# Designing an antibody Fv against a Rieske domain-containing protein

Target, a Rieske domain-containing protein from Candidatus Bathyarchaeota archaeon: MTEKGRRMVYIGNAKRIPVGESKKFLYPLGDEKGSERPGILVHLEDGFVAYDGLCTHMQAEVEWNRYTGKIWCTLHDGMYDPKTGRPFLGMPREPLKKIELKIEENGDIYAVV

Starting Fv, numbered sequentially along each chain: VH: QVELVQSGAEVKKPGESLKISCKGSGYTLINEKMGWVRQAPGKGLEWMGEIHLVKQTTEYSPSFQGQVTISADKSISTAYLQWSSLKASDTAMYYCARLHTWVNAMLYWGQGTLVTVSS VL: DIALTQPASVSGSPGQSITISCTGTSSDIDDDYIFSWYQQHPGKAPKLMIYENDNRRSGVSNRFSGSKSGNTASLTISGLQAEDEADYYCSSYVHRSKQRVFGGGTKLTVL

Folding the sequences together gives this model.
């Protein structure tokens, strides 16, 4: 029995994702089969975070910039704080959708969706 | 729910033209491509090319450049694969697949269109 | 032209693990490969199993895993089952050449 009926989506292993790196993944949204959305995992100094990979303004894909430490929208250069997902520059007004993570003792990382 | 529905099987003669279609339904993303993949009888998969649905830009495999035309009508979520003059060697199953640029993979596949070219 | 080389066939018994290799013909470091793996049963369209080298698609059994070392990808299937008998194709997009290619395919037989 899964808690709350939520699904587990394997993203990768923490040992292969150093601090400052990101990993792209796909996750199902809602109960609908066969539909998948972009997700992004980022290894920050104090741990992993994950978000939906679509900008909250125009649904363009976001990117991780390891040199500035920001998540940014590729269409209109909106920027998001990676720790909170909140926009702080550009057109977006709502935070990125945060994706809950489960990280196992062996380092395997799952999105809980 | 994402679904790709391809046009029906074709039986043609050498020299004839043909345009087959692949209609997508369900949610689509701004940076998706539609690809075409050939599978000759008893053979493996061959990437023919792909079209970016929003930008309308195409990329072709070197093996298929100049041999086929890939196009799309975004307004009806439909991609096309077209020959001006079919050859017997064009006999194959043709798949369309929706490619997600985020992960560079073909996530959703049509059912295939069998094209038979014989005299 | 970039090509991907796979063994023509591989076999294993139920419960065993097998690995299918896939090697790109270019070892140039600027030809960074992004591998994916597809399963195809007879008469069916291919199904994406592994993407981004080692990500498992939602709904795919954890018996399937992918890895990459340089220009070589590997698909490992543990705990083989009869339904795993199929053709397996690797594919890669190579950014520098803007080419997408499939390997020749590997027929997996479960004995």
């Amino acid at each position: 029995m899964t808690e709350k009926g939520r699904r587990m989506v394997y993203i990768g292993n923490a040992k292969r994702i150093p601090v400052g790196e990101s990993k792209k993944f796909l996750y199902p949204l809602g109960d609908e089969k066969g539909s998948e959305r972009p997700g992004i995992l980022v290894h920050l100094e104090d741990g992993f975070v994950a978000y939906d990979g679509l900008c909250t303004h125009m649904q363009a894909e976001v990117e991780w910039n390891r040199y500035t430490g920001k998540i940014w929208c590729t269409l209109h250069d909106g920027m998001y704080d990676p720790k909170t997902g909140r926009p702080f520059l550009g057109m977006p007004r709502e935070p990125l959708k945060k994706i809950e993570l489960k990280i196992e003792e062996n380092g395997d990382i799952y999105a809980v969706v | 729910q994402v679904e790709l529905v391809q046009s029906g099987a074709e039986v043609k003669k050498p020299g004839e033209s043909l345009k087959i279609s692949c209609k997508g339904s369900g949610y689509t993303l701004i940076n998706e491509k539609m690809g075409w993949v050939r599978q000759a009888p008893g053979k493996g998969l061959e990437w023919m090319g792909e079209i970016h649905l929003v930008k309308q830009t195409t990329e072709y495999s070197p093996s298929f450049q100049g041999q086929v035309t890939i196009s799309a009508d975004k307004s009806i979520s439909t991609a096309y694969l077209q020959w001006s003059s079919l050859k017997a060697s064009d006999t194959a199953m043709y798949y369309c697949a929706r490619l997600h640029t985020w992960v560079n993979a073909m996530l959703y596949w049509g059912q295939g269109t069998l094209v038979t070219v014989s005299s | 032209d970039i090509a991907l080389t796979q063994p023509a066939s591989v076999s294993g018994s139920p419960g065993q693990s097998i690995t299918i290799s896939c090697t790109g013909t270019s070892s140039d470091i600027d030809d960074d490969y992004i591998f994916s793996w597809y399963q195809q049963h007879p008469g069916k369209a291919p199904k994406l199993m592994i993407y981004e080298n080692d990500n498992r698609r939602s709904g795919v059994s954890n018996r399937f895993s992918g890895s990459k070392s340089g220009n070589t990808a590997s698909l490992t299937i543990s705990g083989l089952q009869a339904e795993d008998e199929a053709d397996y194709y690797c594919s890669s997009y190579v950014h520098r050449s803007k080419q997408r290619v499939f390997g020749g395919g590997t027929k997996l037989t479960v004995l």

All structures and binding outcomes here are computational predictions, and none has been measured.

## The heavy-chain loops and CDR-L2

What does heavy-chain L29S do in CDR-H1?

It scores level with the starting design, which remains the working design. Leucine rests against target P38, whereas serine only grazes target E61, and light-chain S58 gains contact with target P28. The leucine's packing appears dispensable.

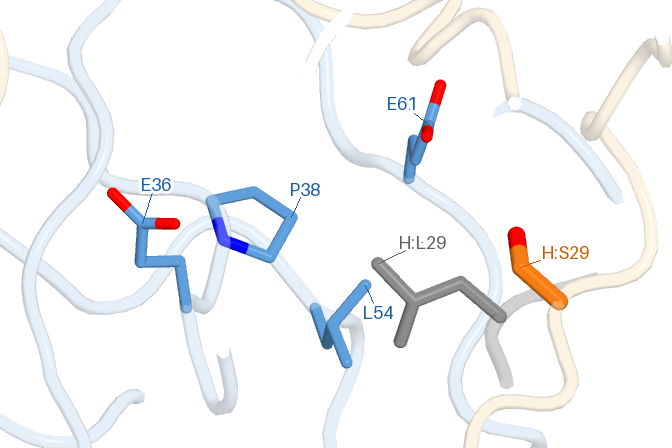
Heavy-chain L29S is shown with the old side chain in gray, the new one in orange, and target E36, P38, L54 and E61 in blue. These views use one predicted model apiece and draw its polar contacts as dashes; only those that persist from model to model count as bonds in the text.

How does light-chain R57Y fare in CDR-L2?

The variant scores about the same and is set aside. A salt bridge to target E36 becomes a hydrogen bond, so a neutral donor may serve here too. Heavy-chain L29 also leaves target P38, and heavy-chain Y108 loses its bond to the target E36 backbone.

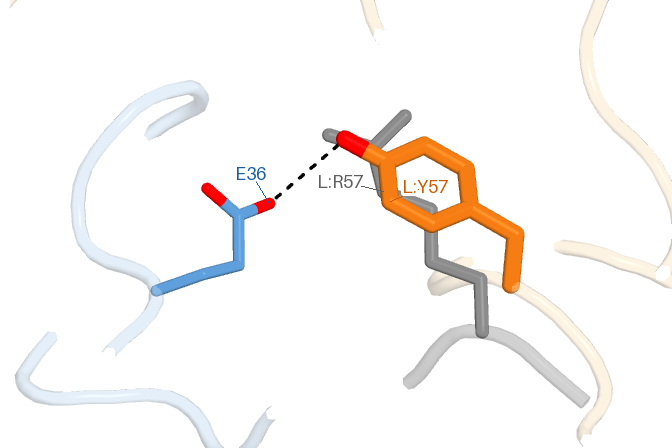
Light-chain R57Y is shown beside target E36.

What follows from heavy-chain W102L in CDR-H3?

This change scores far below the working design and is dropped. Tryptophan nestles among target K24, P38, G39, I40, G53, E61 and V62, and hydrogen-bonds to the backbone of target F25 and G39. The variant cannot be placed reliably on the target, plausibly because leucine has neither the broad ring nor its NH donor.

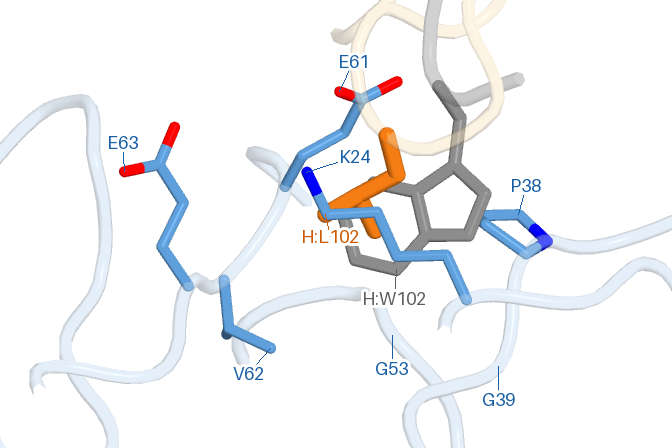
Heavy-chain W102L is shown among target K24, P38, G39, G53, E61 and V62.

Where does heavy-chain H100V, also in CDR-H3, leave the design?

It scores above the working design and is carried forward. Histidine only brushes target P38 and E61, and valine is similarly marginal against target L26. Heavy-chain Q1 gains contact with target K33, while heavy-chain Y108 loses its bond to the target E36 backbone. These shifts do not clearly explain the gain.

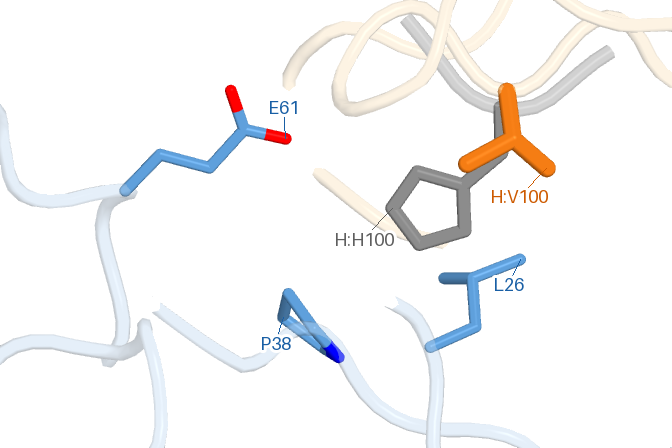
Heavy-chain H100V is shown with target L26, P38 and E61.

What is the effect of light-chain N55D in CDR-L2?

The variant scores below the working design and is not kept. Asparagine hydrogen-bonds to target K23 and the backbone of target K24. Aspartate forms a salt bridge with that K23 but loses the backbone bond. Among other shifts, light-chain R56 leaves target Y10 and heavy-chain V103 leaves target F25. A carboxylate is costly to strip of water and may sit poorly beside light-chain D54, which already pairs with target R16 and K23.

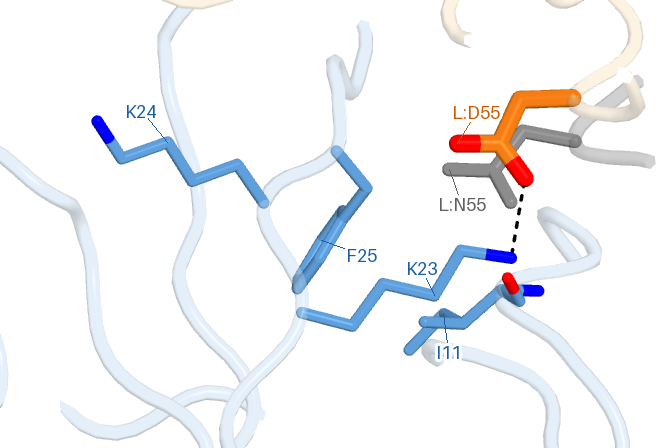
Light-chain N55D is shown with target I11, K23, K24 and F25.

How does light-chain E52Q, in the same loop, compare?

It scores above the working design and joins heavy-chain H100V. Glutamate lightly touches target K23, and glutamine lightly touches target K23 and K24. The change removes a charge while keeping the shape, but such faint contacts leave the result unexplained.

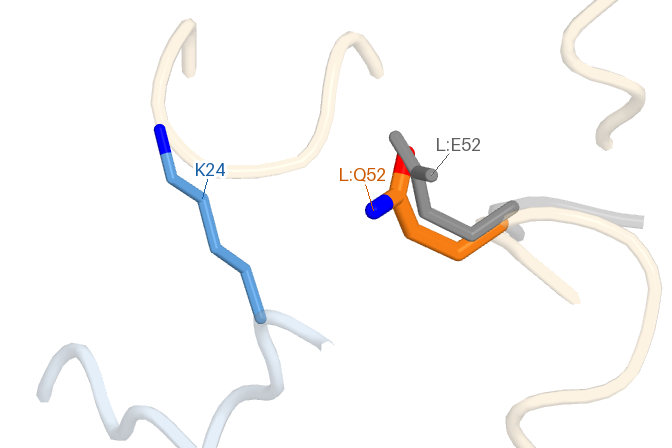
Light-chain E52Q is shown beside target K24.

## CDR-H1, CDR-H3 and the light-chain framework

What happens with heavy-chain I30T in CDR-H1?

It scores on a par with the working design, so isoleucine stays. Isoleucine skims target E61 and threonine skims target Q59, suggesting a tolerant edge position. A new backbone hydrogen bond between heavy-chain V2 and target K33 brings no evident benefit.

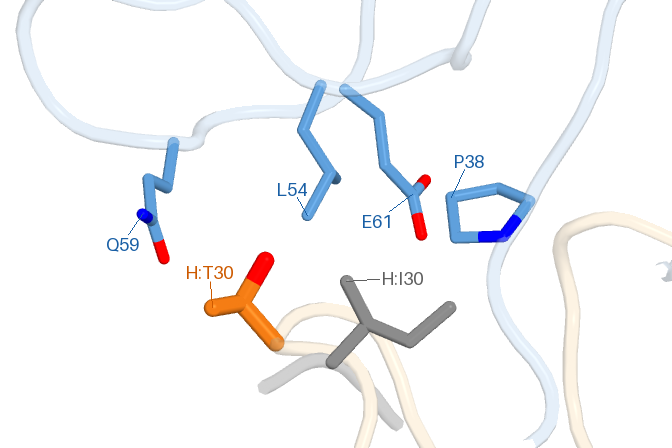
Heavy-chain I30T is shown with target P38, L54, Q59 and E61.

What does the framework change light-chain Y51R do?

The variant scores far below the working design and is discarded. Tyrosine lies against target F25 and L26 and hydrogen-bonds to the latter's backbone. With arginine, no dependable arrangement of the complex emerges. A flexible, charged side chain probably suits this hydrophobic patch poorly.

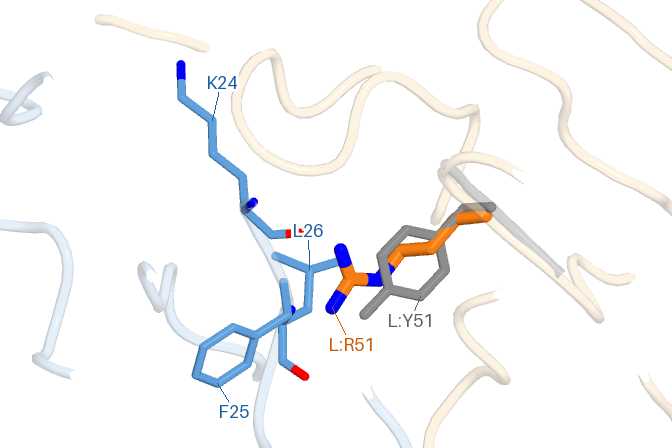
Light-chain Y51R is laid onto the earlier design's pose beside target K24, F25 and L26.

How does heavy-chain W102F fare in CDR-H3?

It scores below the working design, and tryptophan stays. Phenylalanine still meets target K24, P38, G39 and E61, but loses target I40, G53 and V62 and the backbone hydrogen bonds. Its smaller ring, which has no donor, seems to be only a partial substitute.

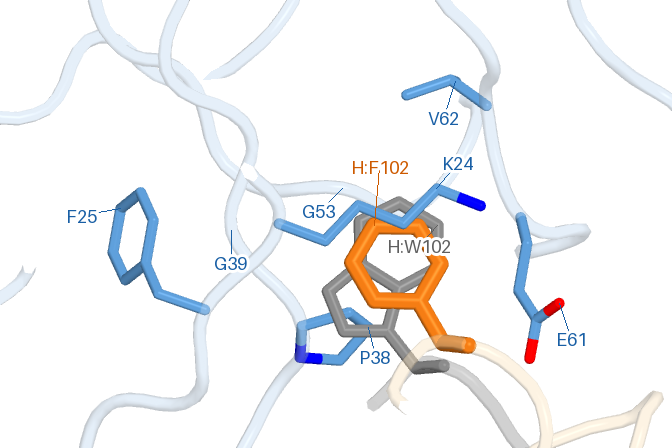
Heavy-chain W102F is shown among target K24, F25, P38, G39, G53, E61 and V62.

What comes of heavy-chain L29F in CDR-H1?

This variant scores about even with the working design and is not adopted. Leucine now only grazes target R37, while phenylalanine packs against target E36, R37 and P38. Since serine also makes little difference, contact at this position appears to count for little.

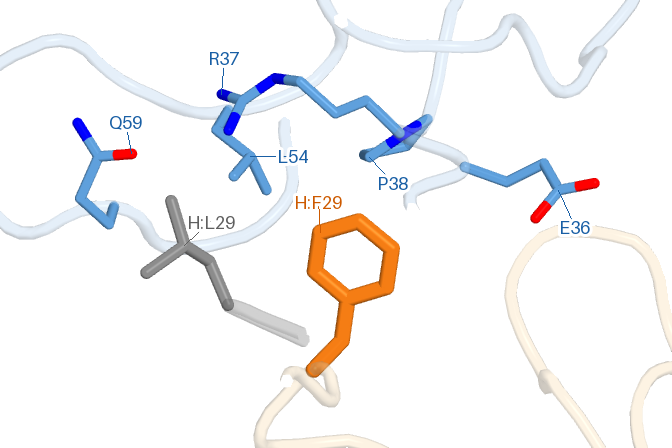
Heavy-chain L29F is shown with target E36, R37, P38, L54 and Q59.

Where does heavy-chain W102M in CDR-H3 stand?

It scores far below the working design and is rejected. Methionine keeps contact with target K24, P38, G53 and E61, but loses target G39, I40 and V62 and tryptophan's hydrogen bonds. Bonds from heavy-chain Y108 to target E36 and light-chain N55 to target K24 also disappear, although the heavy-chain N-terminus gains contacts. With leucine faring similarly, the site seems to need a flat ring as well as hydrophobicity.

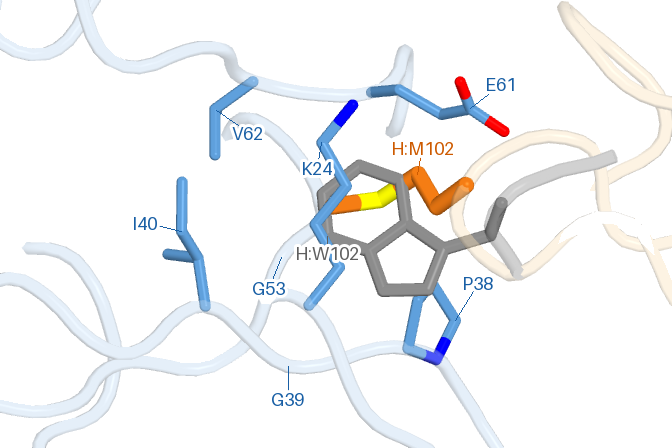
Heavy-chain W102M is shown among target K24, P38, G39, I40, G53, E61 and V62.

## In and beside CDR-L2

What results from light-chain Y51D in the framework?

The change scores below the working design and is left out. Aspartate makes no lasting target contact, giving up tyrosine's hold on target F25 and L26. Heavy-chain V103 also leaves target K24 and F25, and new contacts, including a bond from light-chain Q52 to the target K24 backbone, do not compensate. Neither charge appears to replace the aromatic ring.

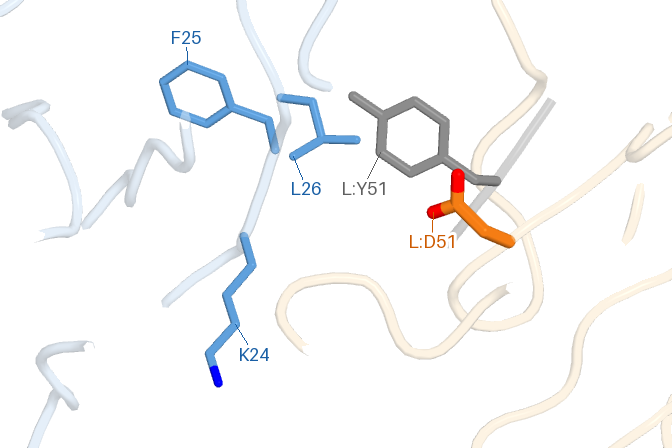
Light-chain Y51D is shown with target K24, F25 and L26.

How does the design respond to light-chain N55A in CDR-L2?

The variant scores above the working design and replaces it. Alanine keeps the contact that asparagine now makes with target I11, but gives up the hydrogen bonds to target K23 and K24. Meanwhile, light-chain R56 gains a backbone-to-backbone bond with target Y10. A small, neutral residue may let the loop settle against the target strand without the cost of aspartate's charge.

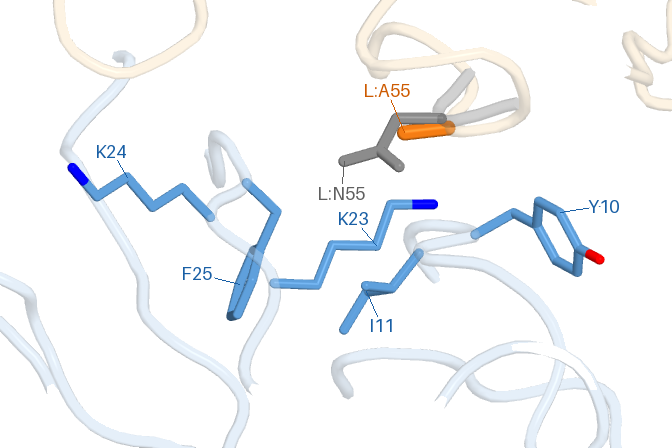
Light-chain N55A is shown with target Y10, I11, K23, K24 and F25.

What happens when light-chain Q52E restores the original glutamate?

It scores level with the working design, which keeps glutamine. Both residues hydrogen-bond to target K23 through their own backbone, which needs no particular side chain. Glutamine's earlier advantage may depend on its surroundings, which now include light-chain A55.

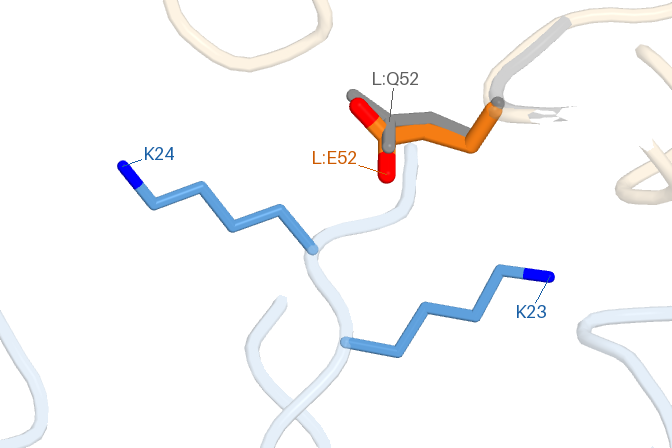
Light-chain Q52E is shown beside target K23 and K24.

## The whole interface

The best design combines heavy-chain H100V with light-chain E52Q/N55A. It scores far above the start, and its interface is predicted with confidence.

Final sequence: VH: QVELVQSGAEVKKPGESLKISCKGSGYTLINEKMGWVRQAPGKGLEWMGEIHLVKQTTEYSPSFQGQVTISADKSISTAYLQWSSLKASDTAMYYCARLVTWVNAMLYWGQGTLVTVSS VL: DIALTQPASVSGSPGQSITISCTGTSSDIDDDYIFSWYQQHPGKAPKLMIYQNDARRSGVSNRFSGSKSGNTASLTISGLQAEDEADYYCSSYVHRSKQRVFGGGTKLTVL

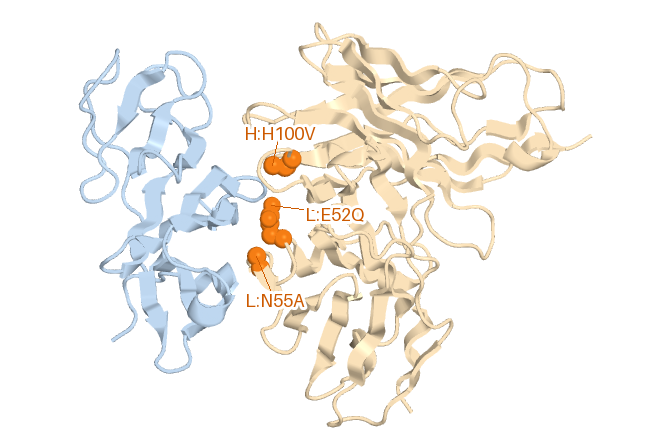
The final complex shows the target in pale blue, the binder in pale orange, and heavy-chain H100V and light-chain E52Q/N55A as orange spheres.

The predictions favor two aromatic anchors. Heavy-chain W102 supplies a broad ring and a hydrogen-bond donor to the site around target P38 and G39, while light-chain Y51 covers target F25 and L26. Around them, heavy-chain V103 and L107 meet target L26, heavy-chain Y108 bonds to target E36, and light-chain D54 pairs with target R16 and K23, though no variant tests these supporting residues.

The predictions also favor valine over histidine at heavy-chain 100 and a small, neutral alanine at light-chain 55. Glutamine does at least as well as glutamate at light-chain 52, and either arginine or tyrosine at light-chain 57 can engage target E36. Heavy-chain 29 and 30 tolerate the changes tried. For predicted binding, the changes to avoid are a smaller or nonaromatic side chain at heavy-chain 102, a charge at light-chain 51, and aspartate at light-chain 55.